# Nanobody design against a Pseudomonas veronii glyoxalase superfamily protein

Target, a glyoxalase superfamily protein from Pseudomonas veronii (possibly one domain of it): MTTIETLKSQAKRLRTHLSANNIPLSHSQTLEAVAVMHGHRDWNTVSAMSKVAALQQEREPLMVYVTPDTSADELRGDVENLLRRAPMVIRFRLDTRITFEQARFARSVATEVEHVGVKVEFDSPL

Starting nanobody (VHH), numbered sequentially along the chain: EVQLVESGGGVVQPGGSLRLSCVASRIDISYYQMAWYRQTPGNQRDWLATIGVEGYTSYADSVKGRFTVSRDNAKNTVYLQMNSLRPEDTALYYCRDKRHGYWGQGTLVTVSS

This is the structural model for those sequences.
């Protein structure tokens, strides 16, 4: 999905072009035009959707993803990064294709996380 | 469709530096953890670095202190600054969106005399 920053950039370029051709639009009119071009009702809708997405990400448990491609070092690095955020909960999502050994390792890391006082939840895929 | 496009690869001498870019489209990377990997022929992809939403970073031991991951959310771009390059850093470099698992197409880095 196109980012709100990308849409703002498009609006800036559009306004510059129109002004150069003596078609003056305000900043807000140009944002509205860009929103409509991307299939949204108006710019307030684009802004609201961006804020909802940001609030959802801020409110979701912090996520650790374990896939067949995830190495042990990567997993520990991901957990370290999340712990620096001083979370109350970390959620592990284990891909159904991971090996038994990957799952066992992920659970051992989760136990270490719980020992430092952070709640761990496992996200079951299906 | 979501695309991740790596660029900035090339040929460089040992001890040199390169800066890789990963530009995303149809996904707003400001909400997601992003990571860099590399791959040599016949081997699995090796994880190099991750940058979180709030800018915290982690690195594989092999690149810690030499590589720096950063992000510019306004440009929807992730960077990998690679310093003190060694011949063993020769590889195809990929970025990835860690939430959805999208891969880029890769950019080739060759470190040789």
């Amino acid at each position: 999905m196109t980012t709100i920053e990308t849409l703002k950039s498009q609006a800036k370029r559009l306004r510059t072009h129109l002004s150069a051709n003596n078609i003056p639009l305000s900043h807000s009119q140009t944002l509205e035009a860009v929103a409509v071009m991307h299939g949204h009702r108006d710019w307030n809708t684009v802004s609201a959707m961006s804020k909802v997405a940001a609030l959802q990400q801020e409110r979701e448990p912090l996520m650790v993803y374990v896939t067949p491609d995830t190495s042990a070092d990567e997993l520990r690095g991901d957990v370290e990064n999340l712990l620096r955020r001083a979370p109350m909960v970390i959620r592990f999502r284990l891909d159904t294709r991971i090996t038994f050994e990957q799952a066992r390792f992920a659970r051992s890391v989760a136990t270490e996380v719980e020992h430092v006082g952070v709640k761990v939840e496992f996200d079951s895929p299906l | 469709e979501v695309q991740l496009v790596e660029s900035g690869g090339g040929v460089v001498q040992p001890g040199g530096s390169l800066r890789l870019s990963c530009v995303a489209s149809r996904i707003d990377i400001s909400y997601y953890q992003m990571a860099w990997y590399r791959q040599t022929p016949g081997n699995q992809r090796d994880w190099l670095a991750t940058i979180g939403v709030e800018g915290y970073t982690s690195y594989a031991d092999s690149v810690k202190g030499r590589f720096t991951v950063s992000r510019d959310n306004a440009k929807n771009t992730v960077y990998l600054q690679m310093n003190s390059l060694r011949p063993e850093d020769t590889a195809l470099y990929y970025c990835r969106d860690k939430r959805h698992g999208y891969w880029g197409q890769g950019t080739l880095v060759t470190v040789s005399s």

All structures and effects described here are unverified predictions from a model, not measurements.

Step 1. The likely effect of I27L and S30V in CDR1, with G52E in CDR2, was much stronger predicted binding. Neither CDR1 position touched the target steadily before or after. Where glycine had offered no side chain, E52 lay against the target's helical N81 and R85 and formed a salt bridge with R85. That charge pair was a plausible source of the gain, though it was not tested alone. This variant became the parent sequence.

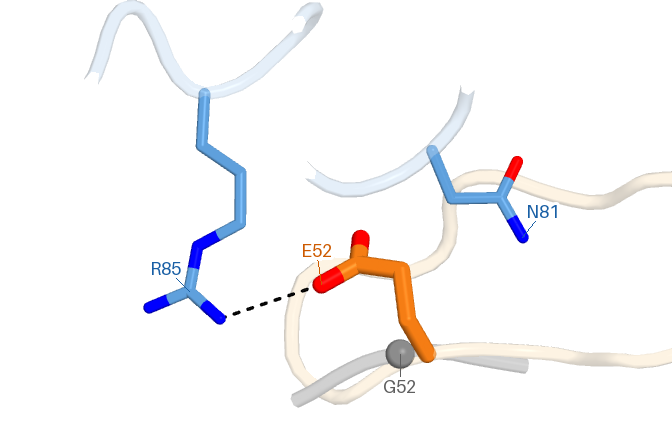
G52E beside target N81 and R85, with the old residue gray, the new one orange and target residues blue. Throughout, dashed lines are the polar contacts of just the one model drawn; the text follows the consensus of the predictions, so the two can differ.

Step 2. Owing to E54L and T57G in CDR2, the modelled complex strengthened. Position 54 gave up its salt bridge with target R85 but still packed against it, as leucine can along an arginine's aliphatic stem. G57 kept the backbone hydrogen bond to target R84, which needs no side chain. The pose shifted, and binder T50 and Y56 gained hydrogen bonds to target D78 or N81, while Y56 lost one to R84. Both mutations joined the parent sequence.

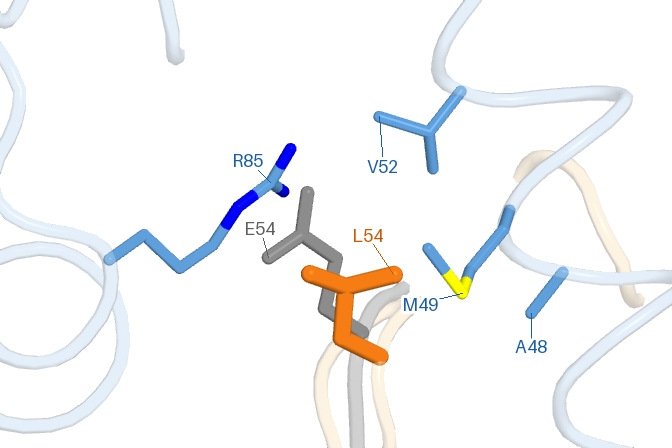
E54L near target M49, V52 and R85, with the old binder overlaid on the new pose.

Step 3. Relative to the parent sequence, R96F and R99Y in CDR3 seemed, in the model, to strongly disfavor complex formation. R96 had paired with D69 in a target loop, and R99 had rested on target Y65, near the like-charged R93. The aromatic variant could not be placed reliably, so the cause remained unclear, and it was dropped.

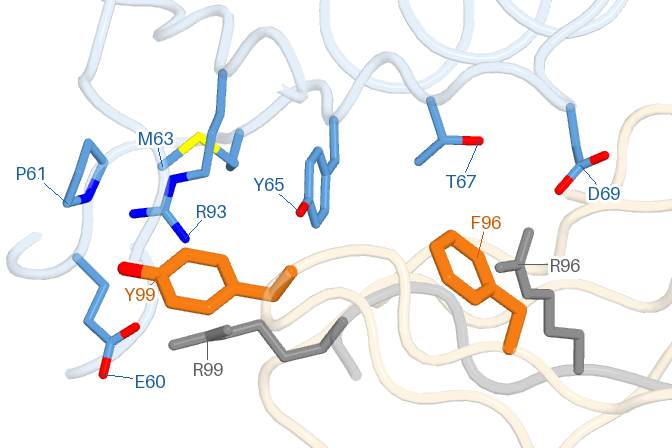
R96F and R99Y near target Y65, D69 and R93.

Step 4. Incorporating T50S and E52Y in CDR2 was predicted to reduce affinity sharply. T50 had packed against target D78 and hydrogen-bonded to D78 and N81, while E52 had paired with target R85. No dependable pose emerged. Serine lacks threonine's methyl group and tyrosine lacks glutamate's charge, so either loss could have mattered. Neither mutation was kept.

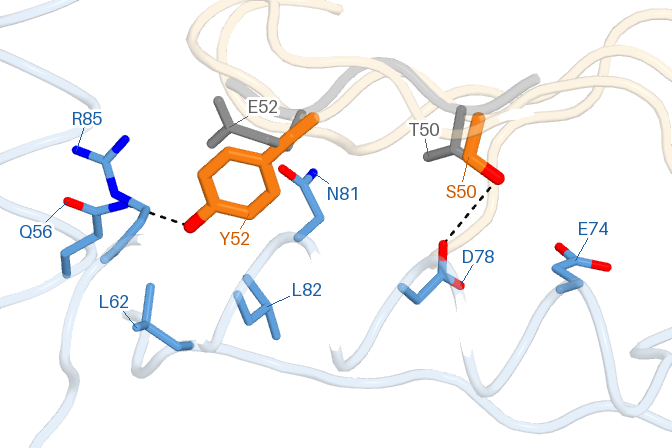
T50S and E52Y near target D78, N81 and R85.

Step 5. The effect of V53W and Y56E in CDR2, with K98Y in CDR3, was predicted to be far weaker binding. V53 had only grazed target R85, but Y56 had covered R84 and R85, and K98 had formed salt bridges with target E74 and D78. The variant had no well-defined binding mode and was discarded. Removing both an aromatic surface and the charge facing two acids may have been responsible.

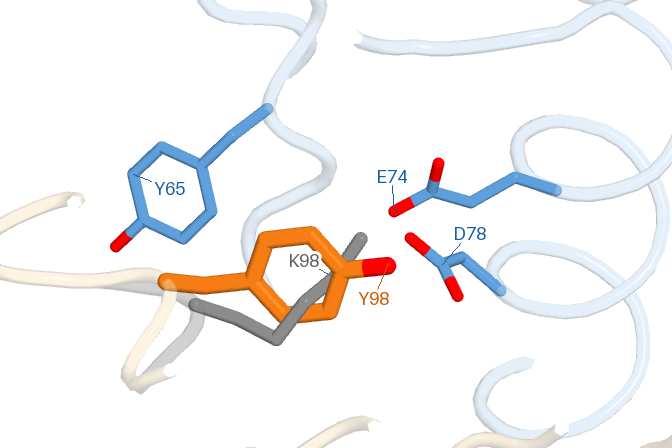
K98Y near target Y65, E74 and D78, with the variant overlaid on the earlier pose.

Step 6. With V30R and Y31Q in CDR1 and Y56W in CDR2, the computed complex weakened greatly. Positions 30 and 31 had no stable contacts in either design. W56 packed against target N81 and R84 but lacked tyrosine's contact with R85 and the backbone hydrogen bond to N81. The larger ring may have fitted this helix less well. The parent sequence stood.

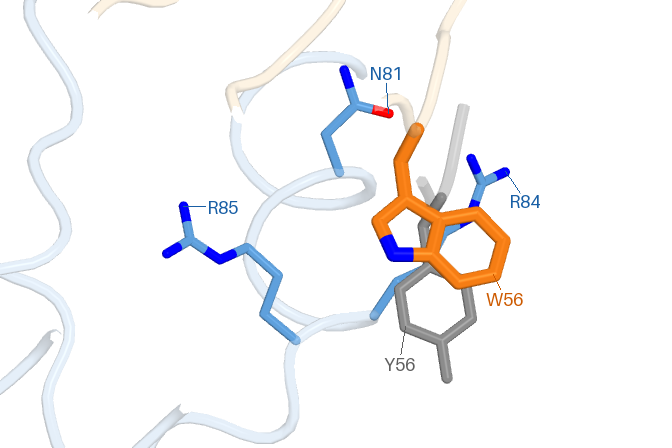
Y56W beside target N81, R84 and R85.

Step 7. Compared with the parent sequence, T50R, L54Y and Y56P in CDR2 were predicted to strongly disfavor complex formation. The original residues had contacted target D78, N81, R84 and R85, and their replacements gave no trustworthy pose. Arginine may have crowded the threonine site, or proline may have distorted the backbone. All three were dropped.

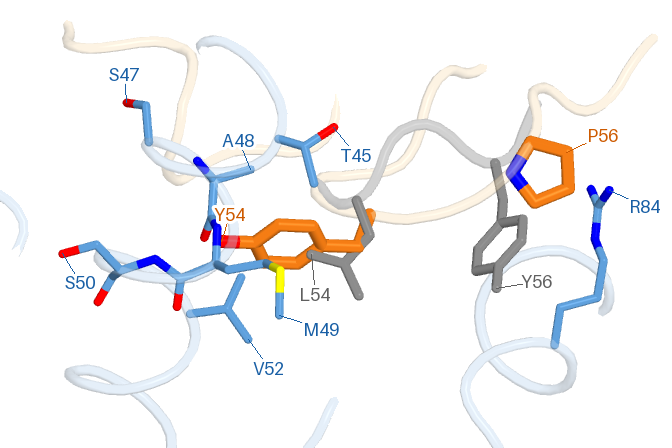
L54Y and Y56P near target M49, V52 and R84, with the variant overlaid on the earlier pose.

Step 8. Incorporating V53M in CDR2 and R96S in CDR3 boosted predicted affinity. Valine had just brushed target R85, whereas the longer methionine made a hydrophobic contact with V52 on another target helix. S96 lost the salt bridge to target D69, which was therefore dispensable in this setting. Binder Q33 also traded its hydrogen bond to the target's M63 backbone for bonds to the D78 backbone and N81, while binder T50 and Y56 lost their backbone bonds to N81. The two mutations, whose effects could not be separated, entered the parent sequence.

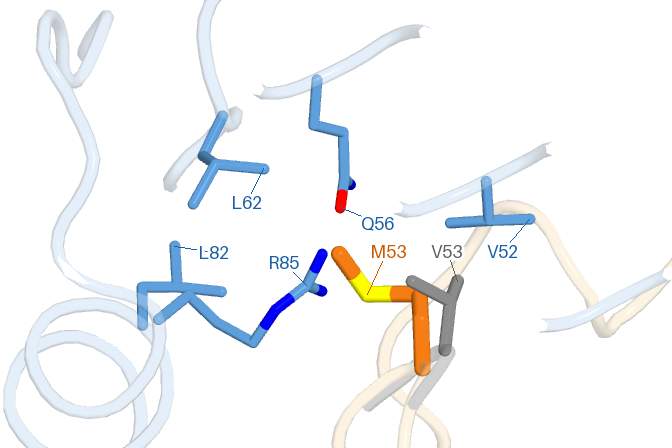
V53M near target V52, L82 and R85.

Step 9. The predicted result of L54M and S58H in CDR2 was much weaker binding. M54 lost leucine's packing against target M49 and R85. H58 kept serine's contacts with target G77 and N81 and added a hydrogen bond to D78, but the pose moved and binder Q33 lost its hold on D78 and N81. Histidine may have displaced those interactions, so its extra contact need not have been a net gain. The variant was set aside.

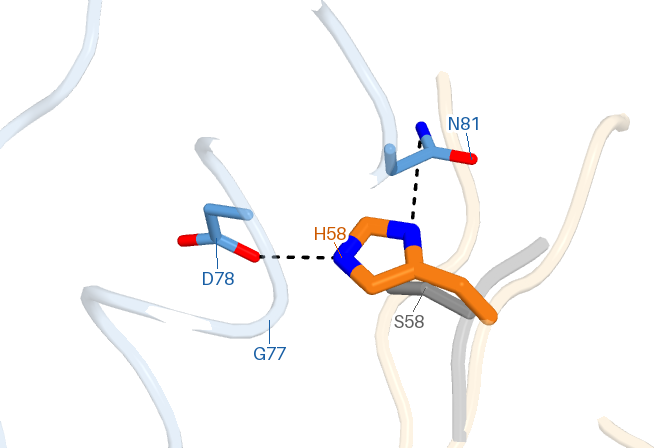
S58H beside target G77, D78 and N81, with the old binder overlaid on the new pose.

Step 10. Owing to L54D and S58G in CDR2 and H100Y in CDR3, the predicted complex weakened substantially. D54 exchanged leucine's packing for a salt bridge with target R85, and G58 lost serine's hydrogen bond to target N81. H100 had hydrogen-bonded to T67 and nestled against T67, D69 and T70 in the target loop, whereas Y100 merely skimmed target R97. The pose shifted, again pulling binder Q33 off D78 and N81. One new charge pair apparently could not offset these losses, and nothing was carried forward.

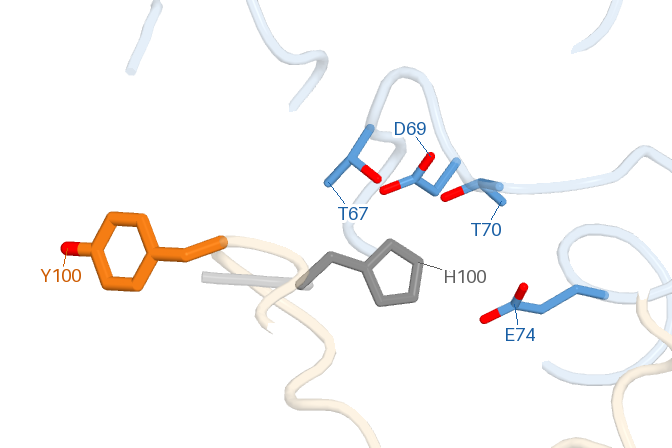
H100Y near target T67, D69, T70 and E74.

Step 11. Relative to the parent sequence, G57R in CDR2 and K98Y in CDR3 appeared in the model to disfavor complex formation heavily. No reliable pose was found. Arginine added a positive charge where glycine's backbone had bonded to target R84, while tyrosine could not reproduce lysine's salt bridges with target E74 and D78. Either could have been costly, and both were rejected.

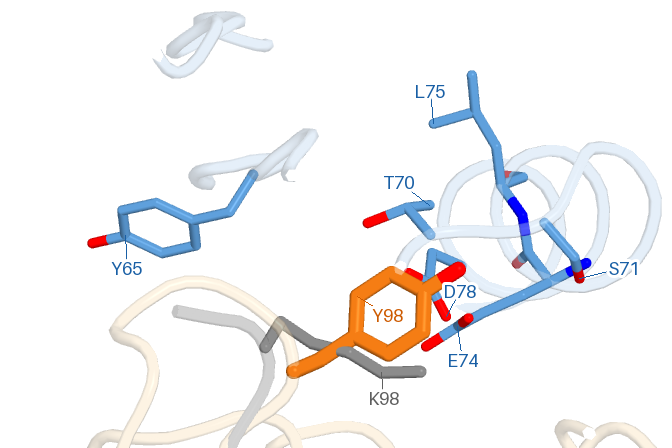
K98Y near target Y65, E74 and D78, with the variant overlaid on the earlier pose.

Step 12. Introducing Y31R in CDR1 and Y56T in CDR2 greatly reduced expected affinity and left the pose uncertain. Y31 had made only glancing contact with target K51 and L55, but Y56 had lain against target R84 and R85. Threonine was probably too small to replace that ring, although arginine near K51 could also have hurt. The parent sequence was retained.

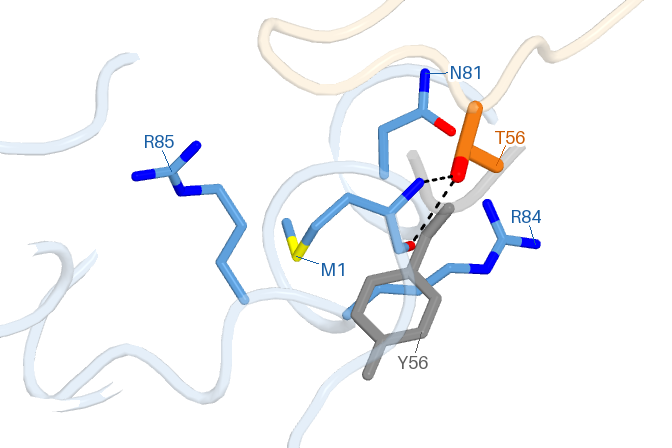
Y56T near target N81, R84 and R85.

Step 13. The predicted effect of V30S in CDR1 and Y56R in CDR2 was far weaker binding. In the parent sequence, V30 had come to rest on target A48, a nonpolar contact poorly suited to serine. R56 put a positive charge where tyrosine had faced two target arginines. With no credible pose, these explanations remained inferences, and the variant was dropped.

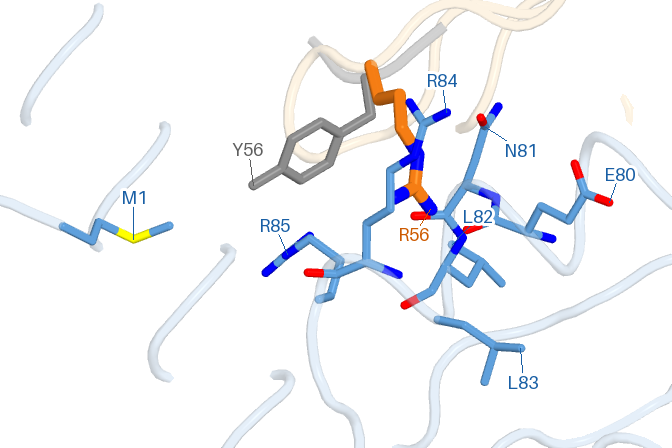
Y56R near target N81, R84 and R85, with the variant overlaid on the earlier pose.

Step 14. With Y56F in CDR2 and K98R in CDR3, the modelled complex weakened markedly. F56 still packed against target R84 and R85 and also touched N81. R98 kept both salt bridges to target E74 and D78, and swapped packing on Y65 for a hydrogen bond to its backbone. The contacts did not explain so large a loss from two conservative mutations. Neither was kept.

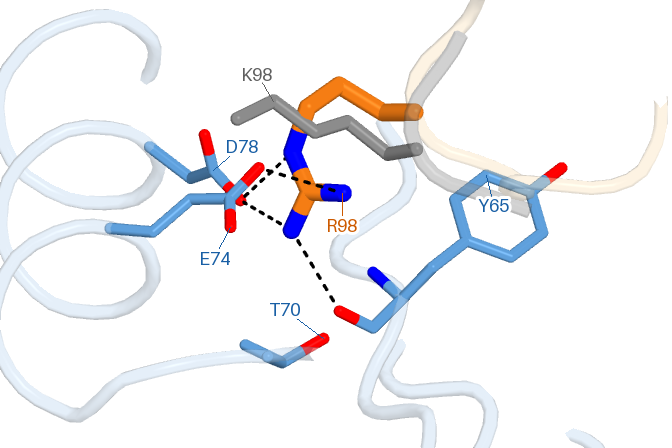
K98R beside target Y65, E74 and D78.

Step 15. Against the parent sequence, L54D in CDR2 and R99E in CDR3 were computed to strongly disfavor complex formation. The variant had no convincing pose and was discarded. L54 had packed against target M49 and R85, and R99 against target Y65. The shorter, acidic side chains probably covered those surfaces poorly, even with target R85 and R93 nearby as possible partners.

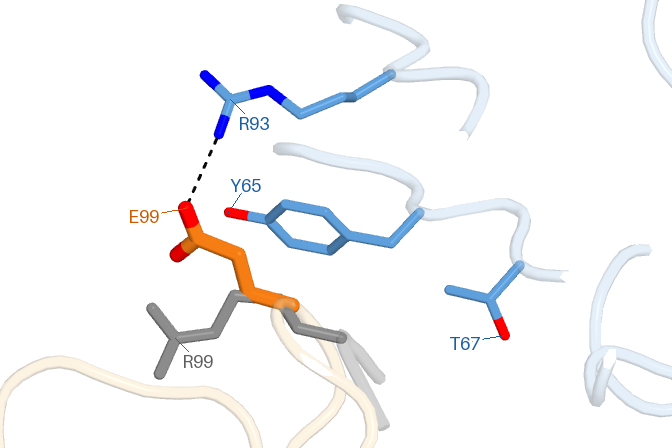
R99E near target Y65, T67 and R93.

Step 16. Incorporating T50F and Y56L in CDR2 cut predicted affinity steeply, and the binder's placement became unreliable. Phenylalanine could not supply threonine's hydrogen bond to target D78, and leucine offered no flat ring for target R84 and R85. Both losses were plausible causes. The parent sequence was unchanged.

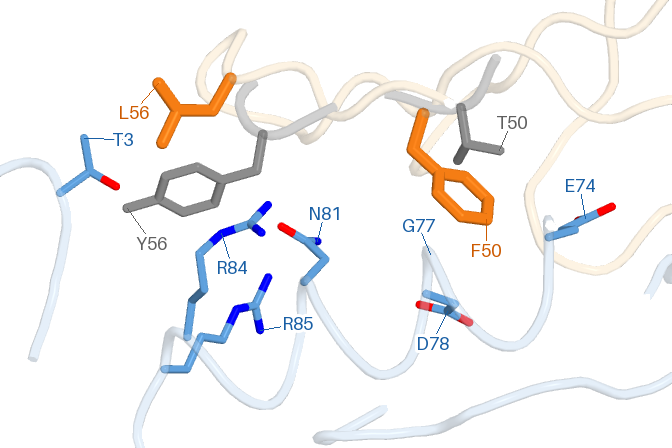
T50F and Y56L near target D78, N81, R84 and R85.

Step 17. The result of E52F and M53D in CDR2 was predicted to be much weaker binding. Phenylalanine removed the charge that had paired with target R85, and aspartate put a charge where methionine had met the nonpolar target V52. No pose could be assigned with confidence, but moving the acid along by one residue apparently did not preserve its role. Both mutations were dropped.

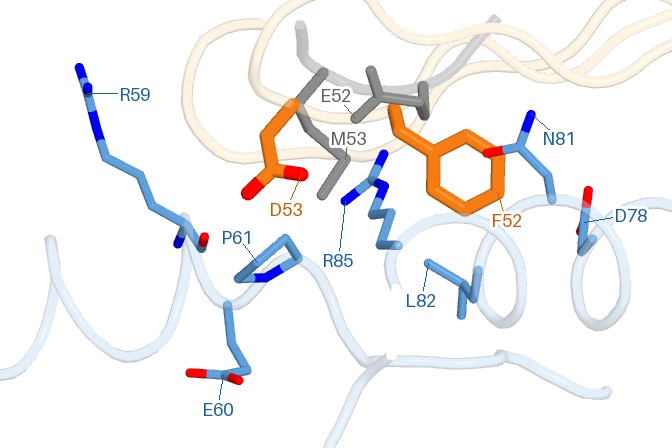
E52F and M53D near target N81, L82 and R85.

Step 18. Owing to Y31R and Q33T in CDR1, the computed complex weakened greatly. Position 31 stayed peripheral, brushing target E58 and R59 instead of K51 and L55. Q33 had hydrogen-bonded to target D78 and N81 and packed against L82, whereas T33, probably too short, made no lasting contact. The pose shifted, breaking the hydrogen bonds from binder T50 to target D78 and from binder G57 to target R84. The variant was not kept.

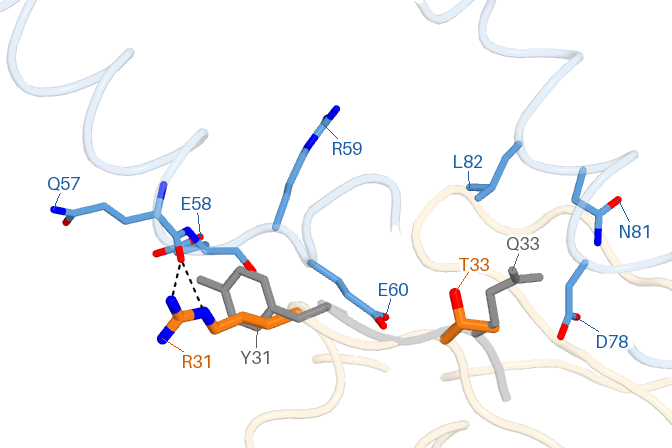
Y31R and Q33T near target E58, R59, D78 and N81.

Step 19. Relative to the parent sequence, Q33R in CDR1, G57W in CDR2 and R99W in CDR3 were predicted to strongly disfavor complex formation. The original residues had contacted the target's D78–R84 stretch and Y65. Three bulkier side chains may have crowded these sites, but there was no reliable pose to show it. All were discarded.

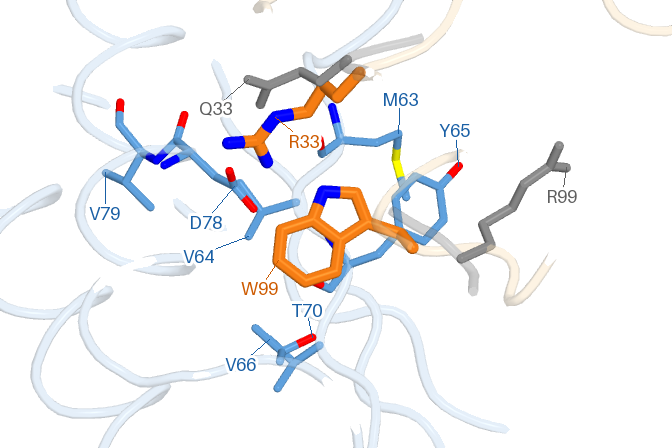
Q33R and R99W near target M63, Y65 and D78, with the variant overlaid on the earlier pose.

The best design came from step 8 and carried I27L, S30V, G52E, V53M, E54L, T57G and R96S. Its interface was modelled with confidence, and it was predicted to bind far better than the starting nanobody.

Final sequence: EVQLVESGGGVVQPGGSLRLSCVASRLDIVYYQMAWYRQTPGNQRDWLATIEMLGYGSYADSVKGRFTVSRDNAKNTVYLQMNSLRPEDTALYYCSDKRHGYWGQGTLVTVSS

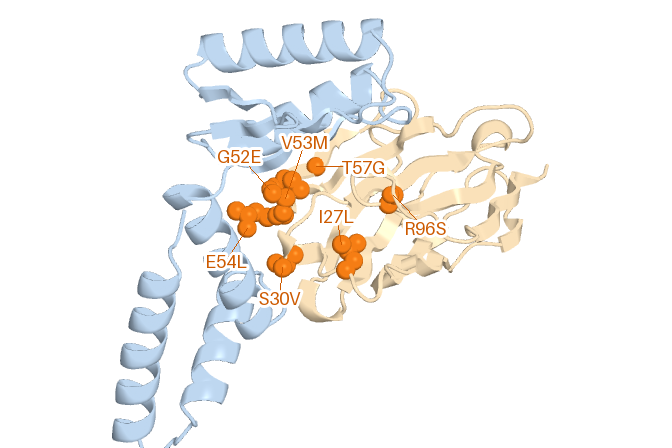
The final complex, with the target pale blue, the binder pale orange and side chains that differ from the start as orange spheres.

The predictions favored a binder centered on the target helix from D73 to R85. Its acidic end took binder K98 against E74 and D78, supported by framework Y37 and W47. Its middle suited neutral hydrogen-bonding side chains: a long Q33 and the small T50 and S58. Its basic end, R84 and R85, took an acid at binder position 52, tyrosine at 56 and a backbone hydrogen bond from G57. On the flanks, nonpolar binder V30, M53 and L54 met target A48, V52 and M49, while binder R99 and H100 covered target Y65 and the T67–T70 loop.

The predictions disfavored variants with bulky residues at binder positions 50, 52, 57 or 58, aspartate at 53 or 54, or any tested replacement of Q33, Y56, K98 or R99, even a conservative one. Because mutations always came in groups, these preferences were inferred rather than isolated. Salt bridges at 54 and 96 could be given up, and new contacts did not help when the hydrogen bonds to the central helix were disrupted.